The target is a DUF488 domain-containing protein from Bacillota.

Target sequence: MKKPTGKLYTSNPQGLRYLKEDAELLQITRAGADLPNTTVVKELSPSPYLFKLFVNEWKGKPAEQWWDNYKERFNEELKNETKLIGLRYVYKKLLAGNNVVLICFCSDHRICHRKLVGGEFFKTYGGVKVLELNPVKQDQLSLF

Starting minibinder sequence: SLAYVLRLQRQLIERLMRVSPEHRAELRRIARIVRRGTIAAAREALRRLERVLEEVDDDEAVFEYVMTEFLFDQEAARRAREARQ

A model of the two together, with the target as the first chain:
Amino acid sequence: MKKPTGKLYTSNPQGLRYLKEDAELLQITRAGADLPNTTVVKELSPSPYLFKLFVNEWKGKPAEQWWDNYKERFNEELKNETKLIGLRYVYKKLLAGNNVVLICFCSDHRICHRKLVGGEFFKTYGGVKVLELNPVKQDQLSLF
Amino acid sequence: SLAYVLRLQRQLIERLMRVSPEHRAELRRIARIVRRGTIAAAREALRRLERVLEEVDDDEAVFEYVMTEFLFDQEAARRAREARQ
């Protein structure tokens, strides 16, 4: 079976300074200012419903209270036709050998939908090399 | 859901019949497996589809397989959790 040769990165805007090769920049956010030199791919952002649920109920609270619910809901959204359009768009670029960066605004990549798209889907099932450009340092430590 | 995974498998089979006519006999056998409608049938269909895709060069079919495998594993994991409760 054909495998992708393009690399996938995930990042926030600050992490883009660490990008060392040409790549297509894709902003996957529901809200916030459009970033320069990026293409907005709203198909890979949380739905309006999930976005409002996050803003109204979970934003500002400890992640252990809401991340499992957010993850379950976002992974369910990955089954819908809108998300399939976005996943197909990115996957075909990677099959053609193009590098791609998925960009959202979260400071902590471990609790962000870019992790669910990039780190869990593409790395796990797409066979794609995936690198977060601005990881939090604690992600390598086991906290008992 | 399992029903959604089975629908995606039927769509992938239909695409492969169009782009790889030399595999139609095996693809019809896989379609019969999918019609069983069980999670075990869906798993077997995935294994057989992967073997067909080793001989097919079609980017869309490759994506459809990867997506279907992802969704199948999510459904299988959900059912395994429910069985332990």

All structures and binding outcomes described here come from computation rather than from experiment.

## Step 1: F70Y/L71A

Two neighbors in helix 4 of the binder change together. In the starting design, F70 rests against the target's L78, F121 and Y125, and L71 against its K79. The modelled interaction stays about as strong, so the starting sequence remains the working design. Y70 keeps the old contacts, reaches target K79 and hydrogen bonds to the backbone of target N75, while A71 only grazes K79. A gain at one position may offset a loss at the other, but the pair cannot establish this.

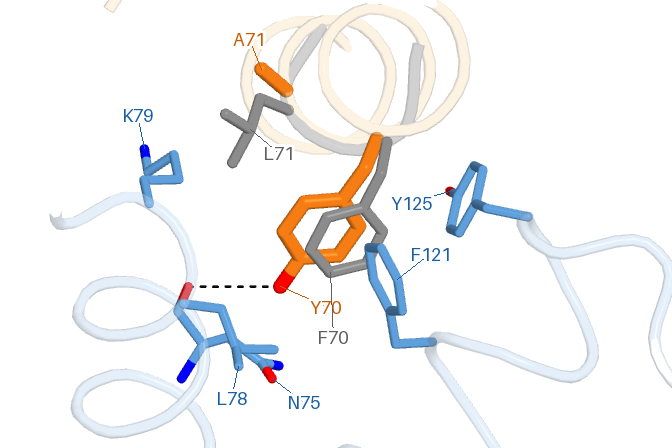
F70Y/L71A, with old side chains in gray, new ones in orange, and target residues N75, L78, K79, F121 and Y125 in blue. Throughout, dashed lines are the polar contacts of just the one model drawn; the text goes by what most predictions agree on, which may be fewer bonds.

## Step 2: E50T

This replacement removes a negative charge from binder helix 3, where E50 has no persistent contact with the target. The calculation shows no clear preference, and E50 stays. Threonine also fails to engage the target, which probably explains why the choice matters so little.

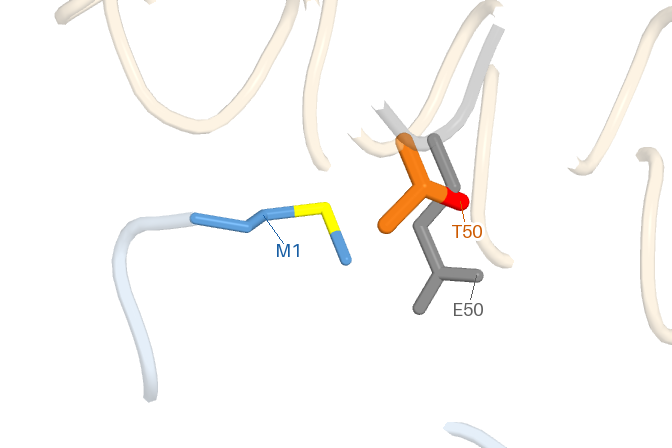
E50T on the binder, shown with target residue M1.

## Step 3: L71F

Binder L71, which lies against target K79, becomes phenylalanine. The variant is a better predicted binder and takes over as the working design. F71 touches target L78 as well as K79, and further contacts appear between binder V66 and target G126 and between binder F70 and target N75. The broad, flat ring probably covers more of the nonpolar surface formed by the target's leucine and the hydrocarbon stem of its lysine.

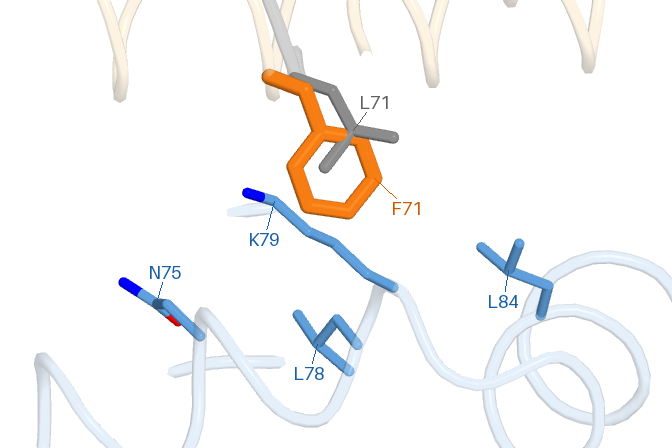
L71F with target residues N75, L78, K79 and L84.

## Step 4: E64Q

E64 lies in binder helix 4 but has no lasting partner on the target, and glutamine trades its carboxylate for a neutral amide of similar size. The calculation favors the replacement, which is carried forward with L71F. Q64 has no lasting partner either, and the only added contact is between binder V66 and target Y91. The contacts offer no direct explanation, although a change in local electrostatics is possible.

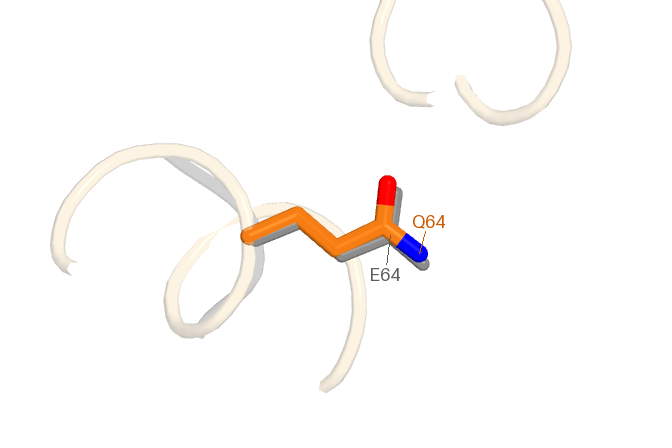
E64Q on the binder, with no target residue near enough to be drawn.

## Step 5: F63A

The ring of F63, in binder helix 4, sits against the target's L87, R88, Y91 and F121. When alanine takes its place, the modelled interaction gets much weaker, and the replacement is dropped. A63 reaches only R88 and Y91. Contacts also shift elsewhere: among other changes, binder D57 loses a salt bridge to target K2 and binder R7 gains one to target E81. A methyl group likely leaves a gap in the hydrophobic packing that these adjustments cannot make up for.

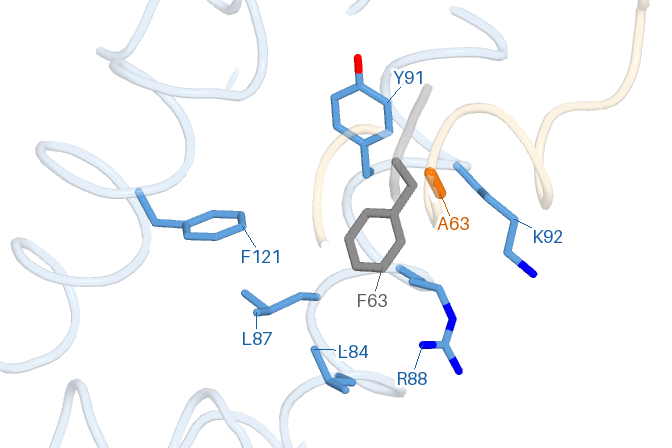
F63A with target residues L84, L87, R88, Y91, K92 and F121.

## Step 6: Y4F/F70A

Y4, in binder helix 1, touches target K79 and here loses its hydroxyl. Binder F70, which contacts the target's N75, L78, F121 and Y125, loses its ring. The pair is superior by the score, and both replacements enter the working design.

F4 still touches K79, while A70 retains only F121 and Y125. Binder M67 picks up target L87 and F121, and binder V62 picks up target L95, though a few other contacts lapse. A small residue at position 70 may let helix 4 settle more comfortably against the target, but the gain cannot be assigned to either replacement alone.

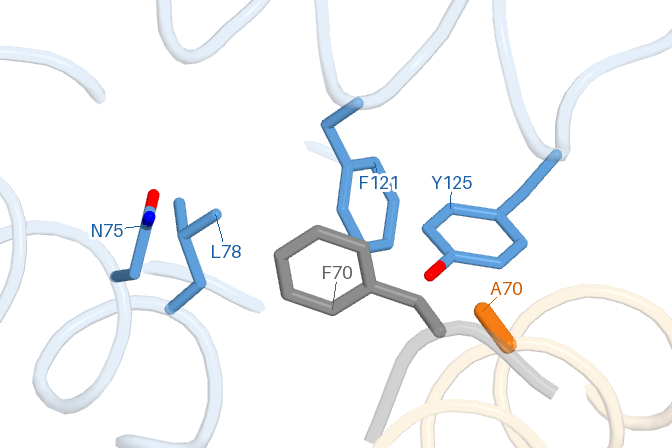
F70A with target residues N75, L78, F121 and Y125.

## Step 7: D59I/F63Y

Both replacements fall in binder helix 4. D59 forms a salt bridge with target K2 and touches target L95, while F63 lies against the target's L87, R88 and Y91. The result is a far poorer predicted binder, and neither replacement is kept. I59 contacts only target K92. Y63 preserves the ring's contacts and adds hydrogen bonds to the target backbone at L84 and R88. The cost could come from the missing salt bridge, from fitting a polar hydroxyl into a largely nonpolar site, or from both.

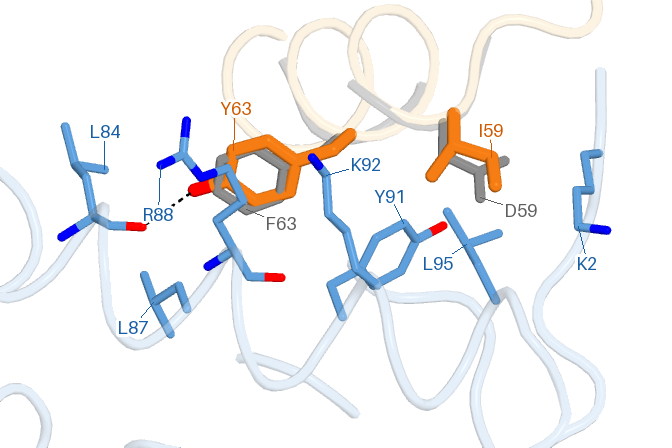
D59I/F63Y with target residues K2, L84, L87, R88, Y91, K92 and L95.

## Step 8: E60D

E60, in binder helix 4, lies along the target's R88 and K92 and forms salt bridges with both. Aspartate offers the same charge on a side chain one methylene shorter. It is disfavored by the calculation, so E60 remains. D60 holds both salt bridges but no longer packs against either residue. This suggests that glutamate's length contributes in addition to its charge.

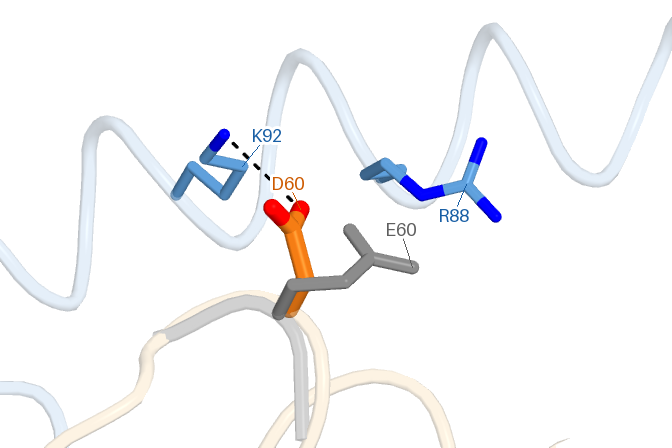
E60D with target residues R88 and K92.

## Step 9: M67W

Tryptophan replaces M67 of binder helix 4, which nestles among the target's L84, L87 and F121. The modelled interaction gets far weaker, and methionine is retained. W67 touches the same three residues and extends to target L78 and K79, while binder F71 loses its contact with F121. The rigid double ring may be too bulky to fit without disturbing its neighbors, so touching more residues need not mean a better fit.

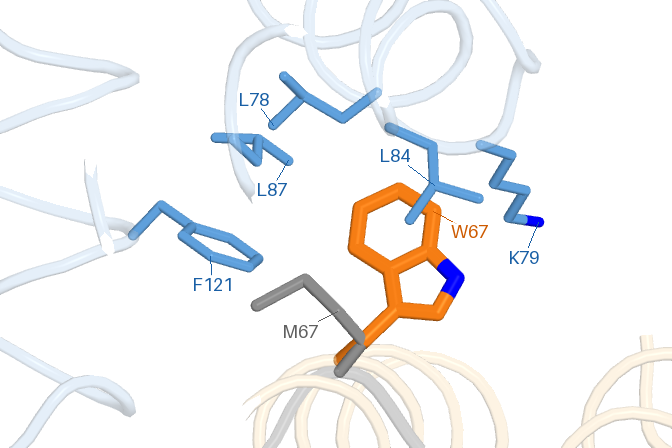
M67W with target residues L78, K79, L84, L87 and F121.

## Step 10: A70I

Binder A70, in contact with the target's F121 and Y125, gives way to the larger, branched isoleucine. By the score this variant is inferior, and A70 stays. I70 keeps both contacts and adds target G126, but binder M67 parts from target L84. The extra bulk close to the backbone plausibly shifts how helix 4 sits, in line with the reading of step 6.

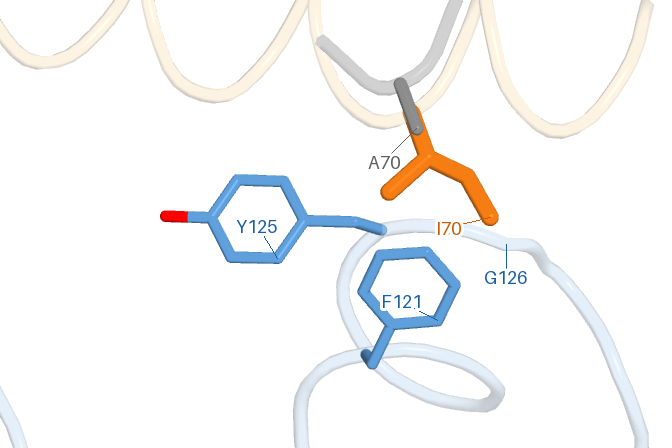
A70I with target residues F121, Y125 and G126.

## Step 11: F71Y

This step adds a hydroxyl to binder F71, whose ring now meets the target's L78, K79 and F121. The variant is a poorer predicted binder and is set aside. Y71 still rests on K79 and F121, but its packing against L78 is exchanged for a hydrogen bond to that residue's backbone. The bond apparently does not repay the lost nonpolar contact and the cost of taking the hydroxyl out of water.

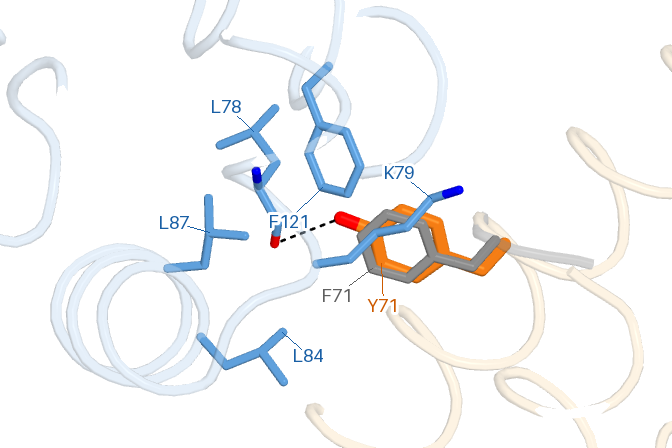
F71Y with target residues L78, K79, L84, L87 and F121.

## Step 12: F63D

Aspartate replaces binder F63, the ring that lies against the target's L87, R88 and Y91. The calculation strongly disfavors it, and the working design is unchanged. The complex cannot be modelled reliably, so no contacts can be assigned to D63. Despite the positive charge of nearby R88, a short carboxylate is probably a poor substitute for a large nonpolar surface, consistent with the alanine result in step 5.

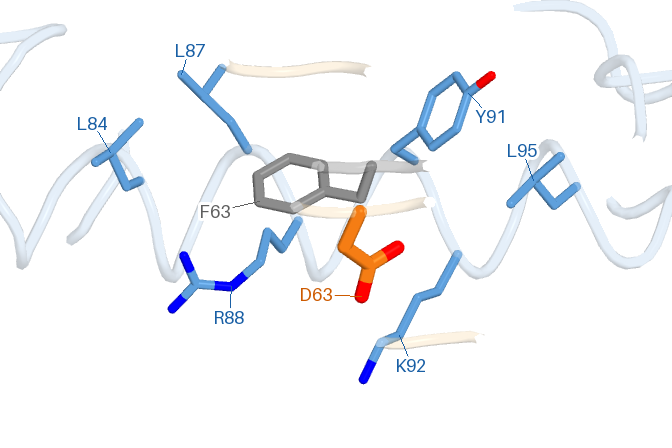
F63D with target residues L84, L87, R88, Y91, K92 and L95.

## Step 13: F4Y/F71Y

Two binder phenylalanines become tyrosine: F4, which touches target K79, and F71, which touches target L78, K79 and F121. The modelled interaction gets weaker, so both phenylalanines stay. Y4 keeps its contact and hydrogen bonds to the backbone of K79, while Y71 again trades packing on L78 for a backbone hydrogen bond. F71Y alone is also disfavored and may account for the result. The added bond from Y4 does not rescue it.

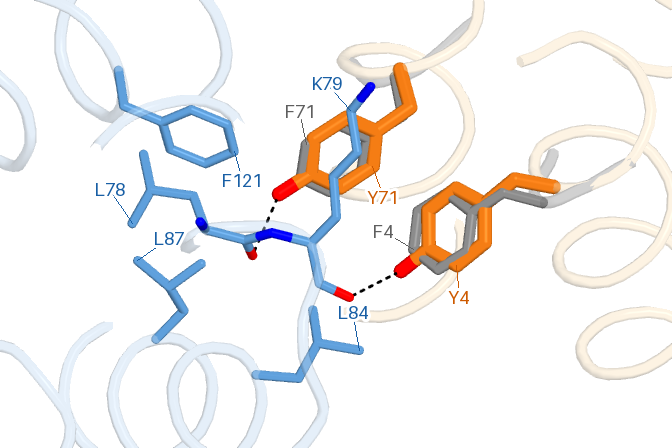
F4Y/F71Y with target residues L78, K79, L84, L87 and F121.

## Step 14: M67Y

Binder M67, seated against the target's L84, L87 and F121, now becomes tyrosine. The two designs are about equal by the score, and methionine is kept. Y67 preserves those contacts, adds target L78 and hydrogen bonds to the target backbone at L78 and K79. As with tryptophan, binder F71 loses touch with F121, so that loss alone cannot explain step 9. A single ring may be easier to accommodate, with its new interactions roughly balancing the disturbance.

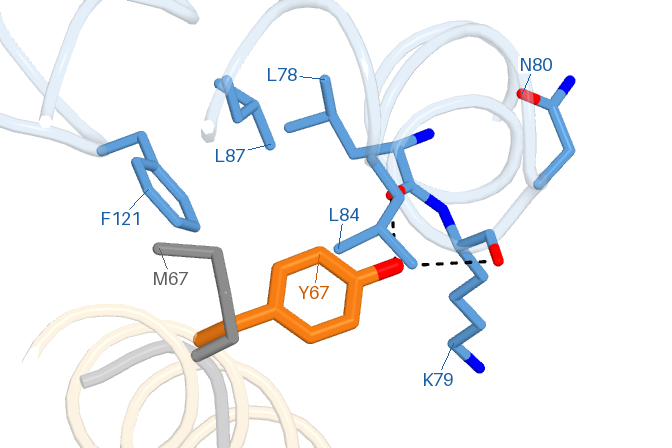
M67Y with target residues L78, K79, N80, L84, L87 and F121.

## Step 15: D73Y

In the working design, D73 of binder helix 4 only brushes target Y125. Replacing it with tyrosine leaves predicted binding essentially unchanged, and the replacement is not adopted. Y73 makes equally marginal contact with Y125. The position seems to lie at the rim of the interface, where an added ring finds little surface to cover.

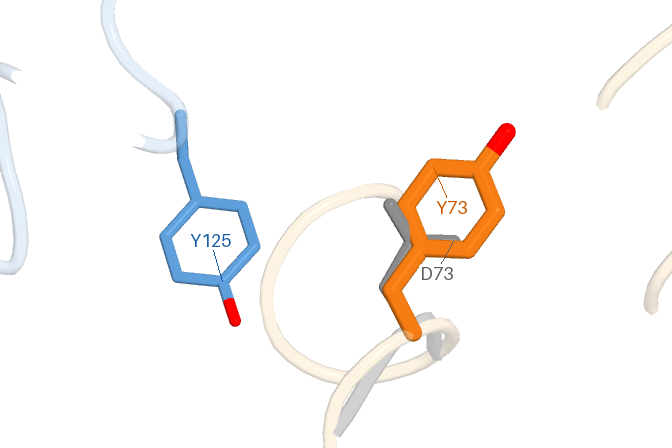
D73Y with target residue Y125.

## Step 16: F71I

Isoleucine takes the place of binder F71, which spans the target's L78, K79 and F121. The variant is markedly inferior by the score, and F71 is retained. I71 reaches only K79, and gains elsewhere, including a salt bridge between binder D57 and target K2, do not compensate. Nonpolar character alone appears insufficient here, since isoleucine, like the original leucine, lacks the reach and flat face of the ring.

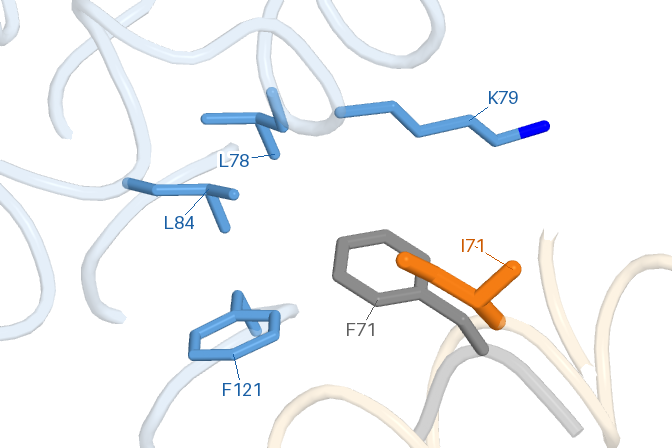
F71I with target residues L78, K79, L84 and F121.

## Step 17: V66A/M67I

Adjacent residues of binder helix 4 change together. V66 contacts target Y91, and M67 contacts target L84, L87 and F121. The calculation disfavors the pair, and neither is carried forward. A66 still meets Y91 and also touches target Y125, whereas I67 makes only glancing contact with L84 and Y125. Lost packing at position 67 is a plausible cause, because isoleucine cannot extend as far as methionine, but the two effects are not separated.

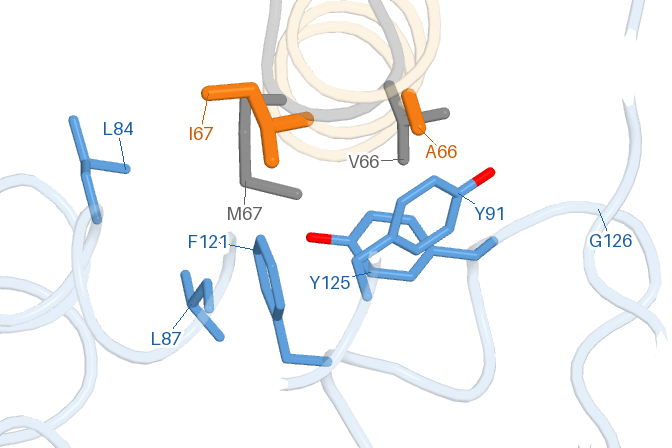
V66A/M67I with target residues L84, L87, Y91, F121, Y125 and G126.

## Step 18: E60Q

Binder E60, the salt-bridge partner of target R88 and K92, becomes glutamine, which has similar length but no charge. The modelled interaction gets much weaker, and glutamate stays. Q60 holds no stable contact with the target. The negative charge likely anchors this side chain to the two basic residues, which would explain why removing the charge costs more than shortening the side chain does in step 8.

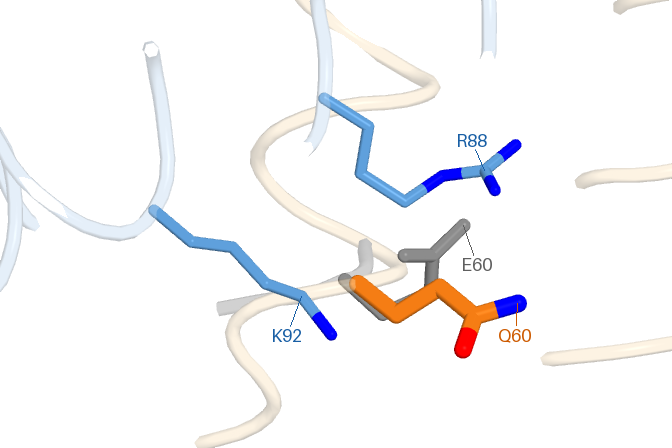
E60Q with target residues R88 and K92.

## Step 19: L53V

L53, in binder helix 3, leans on target M1 and is shortened to valine. The variant is neither a better nor a poorer predicted binder to any clear degree, so L53 remains. V53 still touches M1, and binder E54 now does too. This residue at the start of the target chain may be flexible enough to suit either side chain.

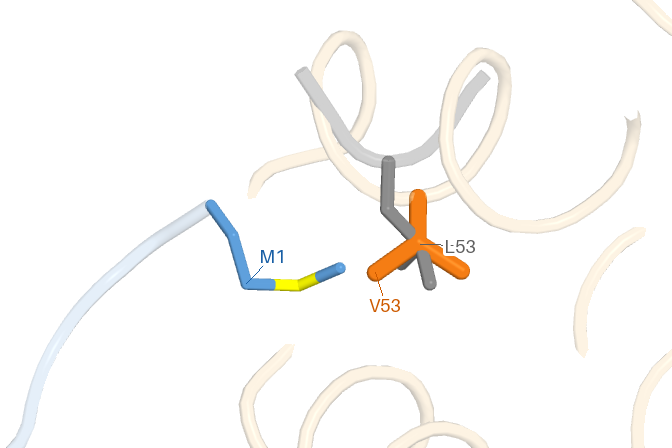
L53V with target residue M1.

## Final design and target preferences

The best design of the series carries Y4F/E64Q/F70A/L71F. It is a far better predicted binder than the starting design, and its interface is modelled with confidence.

Final sequence: SLAFVLRLQRQLIERLMRVSPEHRAELRRIARIVRRGTIAAAREALRRLERVLEEVDDDEAVFQYVMTEAFFDQEAARRAREARQ

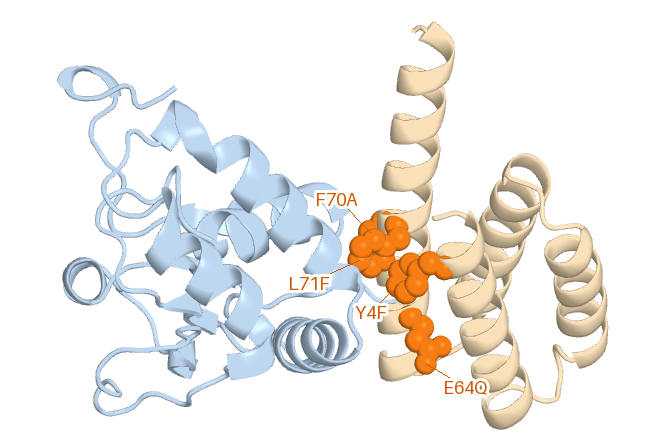
The whole final complex, with the target in pale blue, the binder in pale orange and side chains that differ from the start as orange spheres.

The predictions favor a binder whose helix 4 lays a nonpolar face on the target, with an acidic anchor beside it. Position 63 does best with phenylalanine against target L87, R88 and Y91, and position 71 with phenylalanine against target L78, K79 and F121. Between them, position 67 suits a long, flexible methionine reaching target L84, L87 and F121, although tyrosine is tolerated. Position 60 calls for glutamate, whose charge and length both match target R88 and K92. At position 70, alanine is preferred to isoleucine.

Glutamine is favored over glutamate at binder position 64, without a direct contact to explain it. Binder F4 and D59 contact target K79 and K2 respectively, but neither is varied alone. Binder positions 50, 53 and 73 are indifferent to the replacements tried.

The calculations argue against removing the ring at binder position 63, putting isoleucine or tyrosine at 71, neutralizing or shortening E60, and placing tryptophan at 67. None of the tyrosine variants that add hydrogen bonds to the target backbone improves predicted binding. On this surface, the models favor well-fitted nonpolar side chains and intact salt bridges from E60.